Substitutions in a nanobody against a cupin domain-containing protein

Target, a cupin domain-containing protein from Chloroflexota: MKPGDVIPKPWGSEHIVDLNEAYCIKYLRIRRGQRLSKQYHEQKRETMLLVRGHALLNLTDERGPRDIVMEFGEPYMVEPGTVHRIEGMSTEPAVILEVSTPELEDVVRLQDDYGR
Starting nanobody, numbered sequentially along the chain: QVQLQESGGGTVQPGGSLKLSCSAAPEIISRLKIMGWFRQAPGQEREFVAGIYLPGGIPYYADSVKGRFTISRDNAMNAVYLQMNSVKAEDTAVYYCAALKSSSSFSSANGYDYWGQGTQVTVSS

This is the structural model for those sequences.
């Protein structure tokens, strides 16, 4: 993967804005009513911000599950091992800015609407 | 002190409709991000029913009521309504209005800052 790449996903797309040995910046574009897989990362640490539309962030850690209404421009940190999922709303598409450590292949999927 | 006040509970036949309302005290309204509804049947814990994110009026629903219930707010922004359609026996419960100052943990009762006293809804033949 390289800066400028746009990667199609069943739920929308990922746009790699920057990638180096220290970090990755990308936009997640979520189509109306779609959601990402329920997943965690073993090493990847990330911070996500809602920059357009509306989305829910579902988190599960040692304290149990939490459902969060993402607020425009507020940071949401996801530590390695934290189970998470982003859900788009049916009313309009959502755009999430993600800044992470560079482990792009570090994904463990627990549940996926698309059978993958 | 009463900071959330419910009304509209009662008895309704299966398949029928009922509208609940909840008003928030003026002194708390400016701090609220979410208003919503929980319900509790005898011997069970409170469960999330529906909520509305007050900035923008964005509704959220538990899967068990999606497509049957609608949450909305009035123009004054001090009140929310739960329109219950196609009700089932399983909807029988005490319905509690609840409010959050934050946008986190909206489906967990433990995090809510304010609670109403509850209003009974009974679905019976």
């Amino acid at each position: 993967m390289k800066p400028g790449d746009v990667i199609p996903k069943p739920w929308g797309s990922e746009h790699i804005v920057d990638l180096n040995e220290a970090y990755c910046i990308k936009y997640l574009r979520i189509r109306r009513g779609q959601r990402l897989s329920k997943q965690y990362h073993e090493q990847k640490r990330e911070t996500m911000l809602l920059v357009r539309g509306h989305a829910l962030l579902n988190l599960t850690d040692e304290r149990g599950p939490r459902d969060i209404v993402m607020e425009f421009g507020e940071p949401y940190m996801v530590e390695p091992g934290t189970v998470h999922r982003i859900e788009g709303m049916s009313t309009e598409p959502a755009v999430i800015l993600e800044v992470s450590t560079p482990e792009l292949e570090d994904v463990v999927r627990l549940q996926d609407d698309y059978g993958r | 002190q009463v900071q959330l006040q419910e009304s509209g509970g009662g008895t309704v036949q299966p398949g029928g409709s009922l509208k609940l309302s909840c008003s928030a005290a003026p002194e708390i309204i400016s701090r609220l991000k979410i208003m919503g509804w929980f319900r509790q049947a005898p011997g069970q814990e409170r469960e999330f029913v529906a909520g509305i994110y007050l900035p923008g009026g964005i509704p959220y629903y538990a899967d068990s009521v999606k497509g049957r219930f609608t949450i909305s707010r009035d123009n004054a922004m001090n009140a929310v309504y739960l329109q219950m359609n196609s009700v089932k026996a399983e909807d029988t419960a005490v319905y509690y209005c609840a409010a959050l100052k934050s946008s986190s943990s909206f489906s967990s009762a433990n995090g809510y800052d304010y609670w109403g006293q509850g209003t009974q809804v009974t679905v019976s033949s």
All structures and effects described here are computed by a structural model, not measured; the effects are likely, but remain unverified.

What happens if three binder positions change together: Y60P in CDR2, with S105Y and F106W side by side in CDR3? Proline replaces an aromatic side chain, while the other two substitutions add bulk.

Prediction: this design is expected to be a weaker binder than its parent, the starting nanobody, which is kept. In the parent, binder Y60 rests against target L56, V69 and M89. S105 and F106 each form a backbone-to-backbone hydrogen bond with target D67, and the F106 ring also covers L56, D67, I68 and V69. The model finds no dependable placement for any of the three new residues. Crowding from the larger CDR3 side chains is a plausible cause, but the three effects cannot be separated.

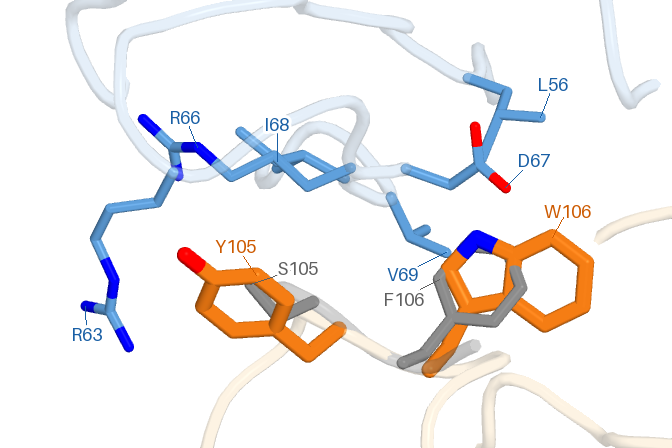
Binder substitutions F106W and S105Y, with the old side chains in gray, the new ones in orange and target residues including L56, D67, I68 and V69 in blue. Throughout, dashed lines are the polar contacts of just the one model drawn; only those that persist from model to model count as bonds in the text.

Y60 can also be changed alone. What does Y60D do, putting a short, negatively charged side chain in place of a large aromatic one in CDR2?

Prediction: the substitution is strongly disfavored by the calculation, and the parent stays as it was. Binder Y60 lies on target L56, V69 and M89, a largely nonpolar surface. The model cannot place D60 there with confidence. The likely reason is that a small charged group is a poor replacement for an aromatic ring against nonpolar neighbors.

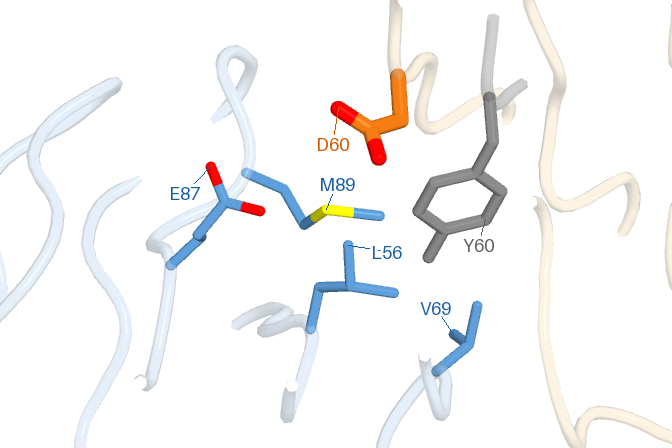
Binder substitution Y60D near target residues L56, V69, E87 and M89.

If aromatic residues suit CDR2, would larger ones do better? This design combines Y53W and Y60W in CDR2 with S107M in CDR3.

Prediction: predicted affinity falls sharply, and none of the three substitutions is carried forward. In the parent, binder Y53 touches target V69 and E71, Y60 covers L56, V69 and M89, and S107 hydrogen-bonds to D67. None of the replacements settles into a reliable position. All three are larger than the residues they replace, so crowding may contribute, and methionine cannot replace serine's side-chain hydrogen bonding. Which change matters most is unknown.

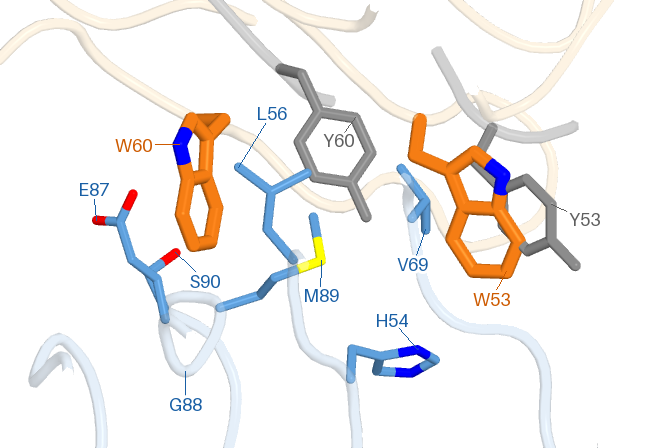
Binder substitutions Y60W and Y53W near target residues including L56, V69, E87 and M89.

Does a position without a steady target contact tolerate a change? L100K swaps a nonpolar CDR3 side chain for a long, positively charged one.

Prediction: the predicted effect is strongly negative, so L100 remains. Binder L100 has no lasting contact with the target in the parent, and K100 has no trustworthy placement in the new model. The contacts therefore do not explain the loss. The result still cautions against treating a residue as free to change merely because it does not touch the target.

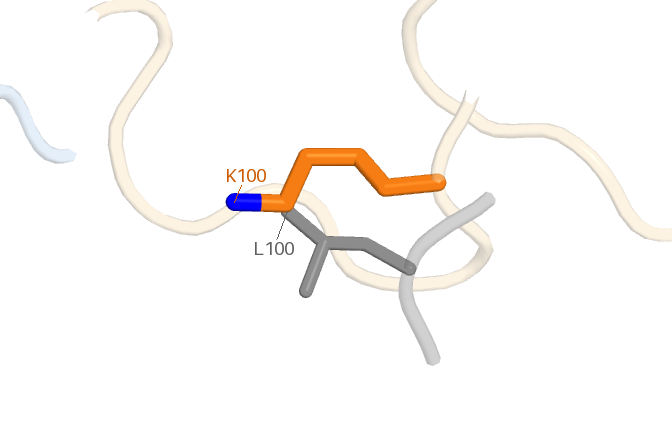
Binder substitution L100K, with no target residue close enough to be drawn.

What does one extra methyl group do in the middle of CDR3? S104T keeps the hydroxyl group and makes the side chain slightly larger.

Prediction: predicted affinity is essentially unchanged, and the parent is retained. Binder S104 only grazes target D67 and I68, whereas T104 sits more firmly against I68. Elsewhere, binder I58 gains a contact with target T91, while binder K33 and Y53 lose packing against E71. These gains and losses may roughly offset one another.

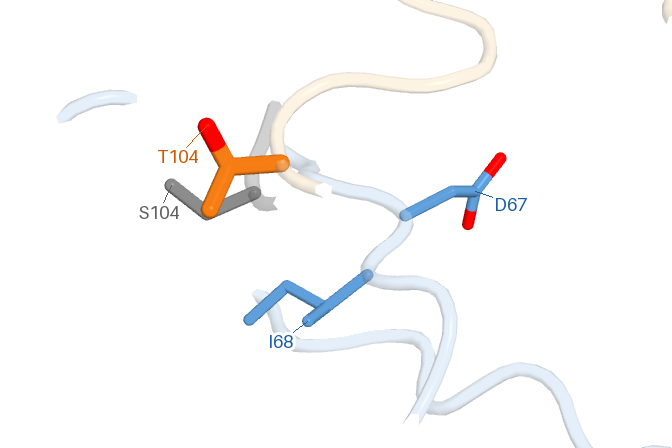
Binder substitution S104T near target residues D67 and I68.

One position earlier, can a long, positively charged side chain replace a small polar one? The substitution is S103R, and acidic target residue E71 is nearby.

Prediction: S103R is computed to be highly unfavorable, and the parent keeps its serine. Binder S103 forms a backbone-to-backbone hydrogen bond with target V69, while its side chain hydrogen-bonds to the V69 backbone and to E71. It also lies against both residues. The model has no convincing position for R103. Arginine's size is a likely problem, one that its attraction to E71 does not appear to overcome.

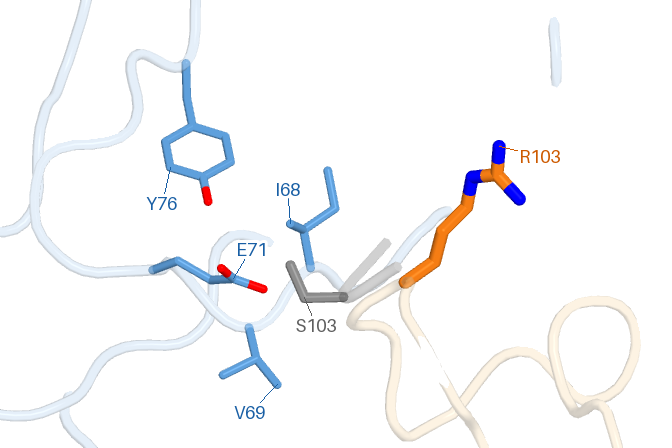
Binder substitution S103R near target residues I68, V69, E71 and Y76.

How does a design fare when it joins I34E in CDR1, I58V in CDR2 and S105Y in CDR3? The set introduces a charge, trims a nonpolar side chain and adds an aromatic ring.

Prediction: this is expected to be a much weaker binder, and the parent is unchanged. Binder I34 makes only marginal contact with target V69, I58 lies against H54 and M89, and S105 bonds backbone to backbone with D67. No new residue is placed reliably. The charge at 34 and the bulk at 105 are both possible causes, but this combination cannot assign the loss.

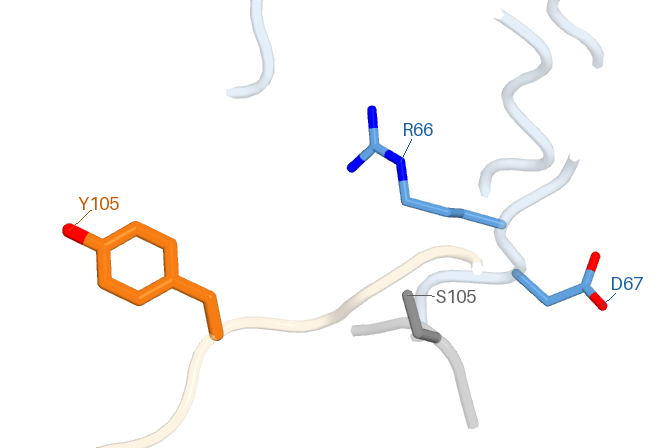
Binder substitution S105Y laid onto the earlier design's pose, near target residues R66 and D67.

Position 104 can also take a charge. What does S104D do, with target D67 and the positively charged R66 both in the neighborhood?

Prediction: predicted affinity rises, and S104D becomes part of the parent. Binder D104 now packs against target I68. Contacts disappear elsewhere: Y53 with E71, Y60 with M89, and F106 with I68. Since T104 also reaches I68 without a clear gain, that contact alone is a weak explanation. Attraction between the new negative charge and R66 is a reasonable inference, although the model does not yet show a settled salt bridge.

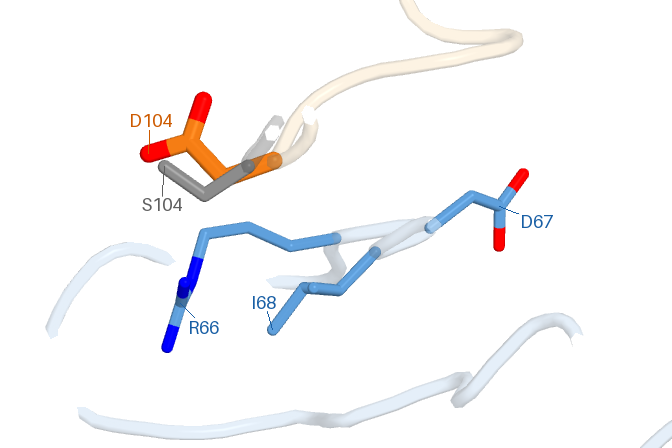
Binder substitution S104D near target residues R66, D67 and I68.

With D104 in place, can position 103 accept a large aromatic side chain? S103Y keeps a hydroxyl group but adds a ring.

Prediction: the calculation strongly disfavors S103Y, so S103 stays. In this parent, the binder serine still has its backbone hydrogen bond with target V69, its side-chain bond to the V69 backbone, and packing against V69 and E71. Y103 cannot be positioned with confidence. As with arginine, excess size is the probable difficulty; having a hydroxyl group is evidently not enough.

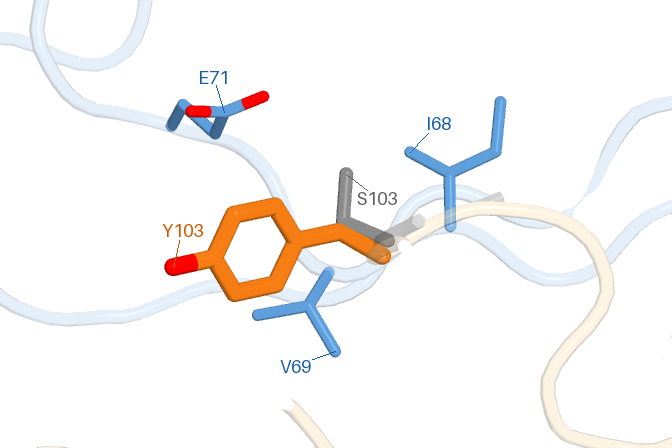
Binder substitution S103Y near target residues I68, V69 and E71.

What if the residue at 103 is smaller but charged? Here S103D is combined with I58R in CDR2 and S107N in CDR3.

Prediction: predicted affinity drops steeply, and the parent is kept. Before the change, binder I58 covers target H54 and M89, S103 is bonded to V69 and touches E71, and S107 hydrogen-bonds to D67. All three replacements lack a reliable placement. D103 would bring a negative charge near E71, so repulsion may contribute, but the other substitutions could be equally responsible.

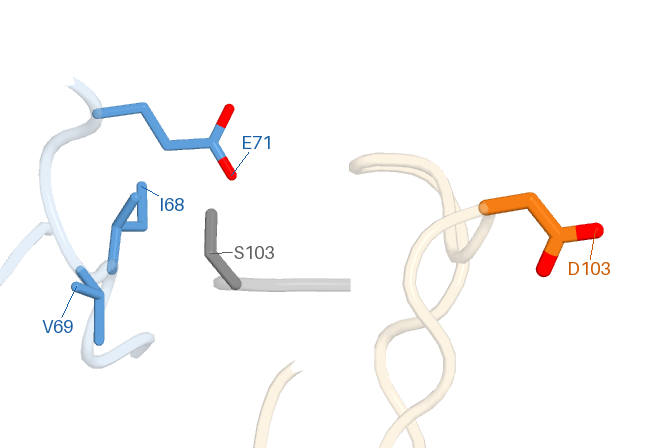
Binder substitution S103D laid onto the earlier design's pose, near target residues I68, V69 and E71.

Can three smaller or less greasy side chains do the work instead? This design joins I34T in CDR1, I58P in CDR2 and S107A in CDR3.

Prediction: the combined effect is predicted to be strongly negative, and nothing is carried forward. Binder I34 is at the edge of contact with target V69, I58 packs on H54 and M89, and S107 hydrogen-bonds to D67. The replacements are not confidently placed. Alanine's side chain cannot form the hydrogen bond that serine makes, which is one plausible cost among three.

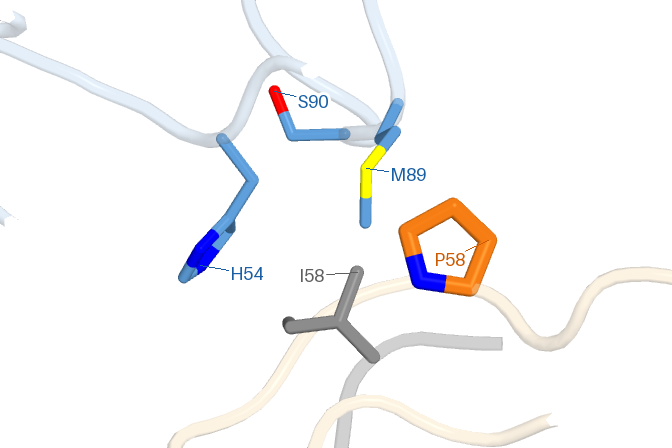
Binder substitution I58P near target residues H54, M89 and S90.

Is the aromatic ring at 53 needed, or will another nonpolar residue do? Y53L tests this in CDR2.

Prediction: Y53L is computed to be unfavorable, and the parent keeps Y53. Both the old and new binder residues pack on target V69. Other contacts even appear: binder Y60 reaches V69, and binder D63 and K66 form salt bridges with target R35 and E87. The contact list therefore does not explain the decline. Loss of tyrosine's ring and polar hydroxyl is only a possible reason.

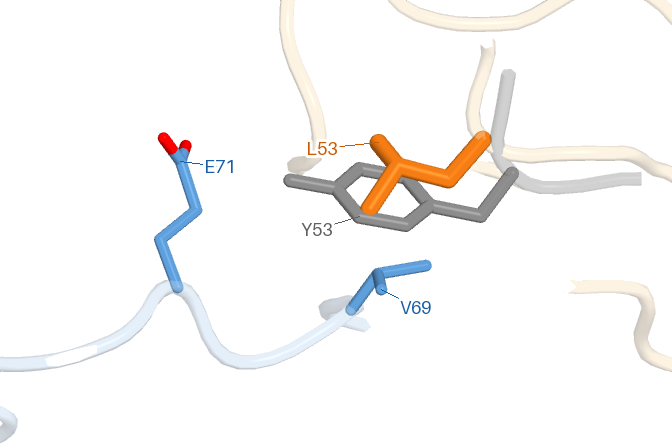
Binder substitution Y53L near target residues V69 and E71.

Position 103 has one more close relative of serine to try. What does S103T do, adding a methyl group while keeping the hydroxyl?

Prediction: this is expected to be a stronger binder, and T103 joins D104 in the parent. T103 retains every listed serine contact: the backbone bond with target V69, the side-chain bond to the V69 backbone, and packing on V69 and E71. In addition, binder Y53 contacts and hydrogen-bonds to E71, and Y60 touches V69. The small, polar side chain seems to preserve the local arrangement while supporting contacts nearby.

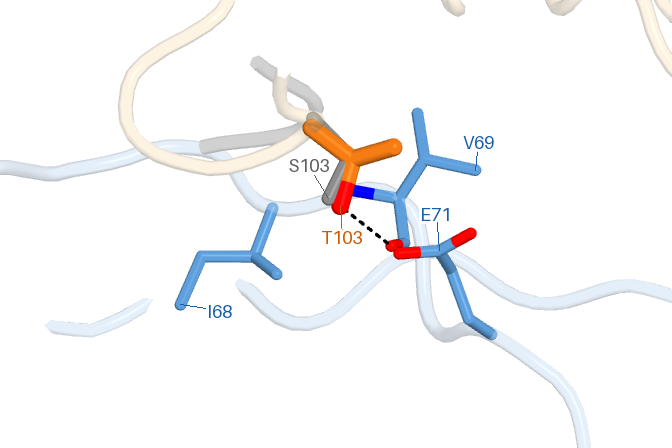
Binder substitution S103T near target residues I68, V69 and E71.

Does leucine at 53 fare differently in this new setting? The design combines Y53L and I58V in CDR2 with S108T in CDR3.

Prediction: predicted affinity falls by a large margin, leaving the parent unchanged. Binder L53 still packs on target V69 but loses Y53's contact and hydrogen bond with E71. V58 keeps H54 but loses M89, while position 108 has no steady target contact before or after. Leucine's inability to hydrogen-bond through its side chain may account for part of the loss, though the combination leaves each share uncertain.

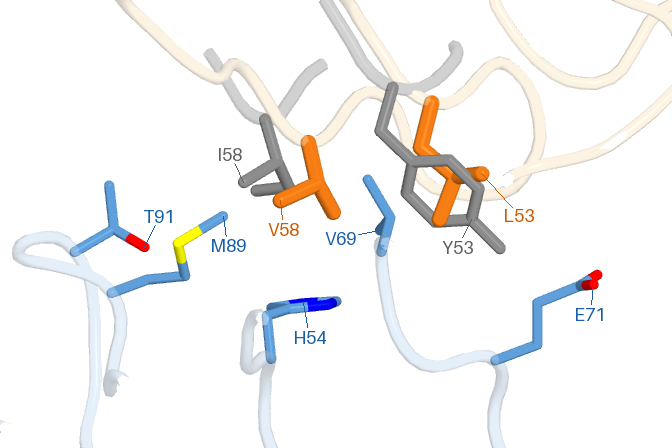
Binder substitutions Y53L and I58V near target residues H54, V69, E71, M89 and T91.

What happens when three side chains are trimmed together: I58V in CDR2, with S105G and F106L in CDR3?

Prediction: the combination is favored by the calculation, and all three substitutions enter the parent. Binder V58 retains target H54 and M89, G105 and L106 keep their backbone hydrogen bonds with D67, and L106 still covers L56 and V69. Yet L106 gives up packing on D67 and I68, Y60 loses V69 and M89, and S107 loses packing on D67. The contacts do not explain the gain, and none of the three can be credited alone.

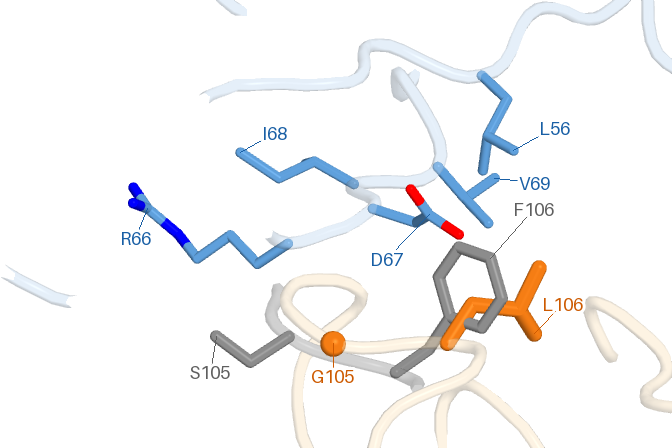
Binder substitutions F106L and S105G near target residues L56, R66, D67, I68 and V69.

This last parent is the overall best design. It carries I58V+S103T+S104D+S105G+F106L and is predicted to bind far more strongly than the start: QVQLQESGGGTVQPGGSLKLSCSAAPEIISRLKIMGWFRQAPGQEREFVAGIYLPGGVPYYADSVKGRFTISRDNAMNAVYLQMNSVKAEDTAVYYCAALKSTDGLSSANGYDYWGQGTQVTVSS

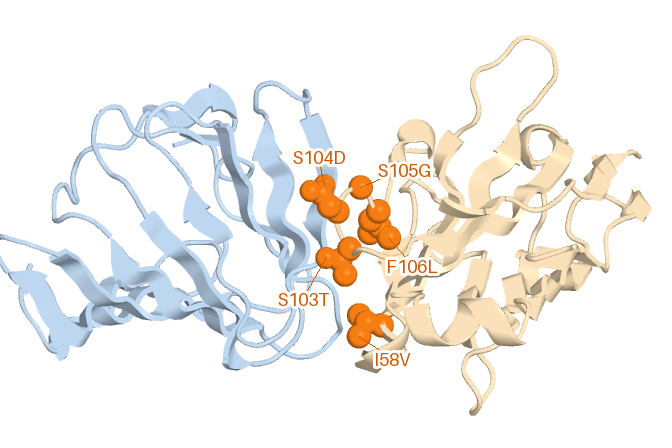
The whole final complex, with the target in pale blue, the binder in pale orange and the side chains that differ from the start as orange spheres.

What does this target want from a binder? The predictions favor a CDR3 that follows target residues 67 to 69, with backbone hydrogen bonds from binder 103 to V69 and from 105 and 106 to D67. Position 103 needs a small, uncharged side chain with a hydroxyl: threonine is favored over serine, while arginine and tyrosine are strongly disfavored. Aspartate at 104 is favored, and in the final model it forms a salt bridge with target R66. Glycine at 105 and leucine at 106 are supported only as part of a set.

In CDR2, keep tyrosine at 53, which reaches V69 and E71, and at 60, which finally contacts L56 and E87 and hydrogen-bonds to E87. Position 58 suits a nonpolar side chain facing H54 and M89, but valine appears in both favored and disfavored combinations. K33 forms a salt bridge with E71, and S107 a hydrogen bond with D67; K33 is never varied, and changes at S107 are tested only in groups, so keeping both is the cautious choice. Avoid bulk at 103, an acid at 60, and lysine at 100, even though L100 has no steady target contact.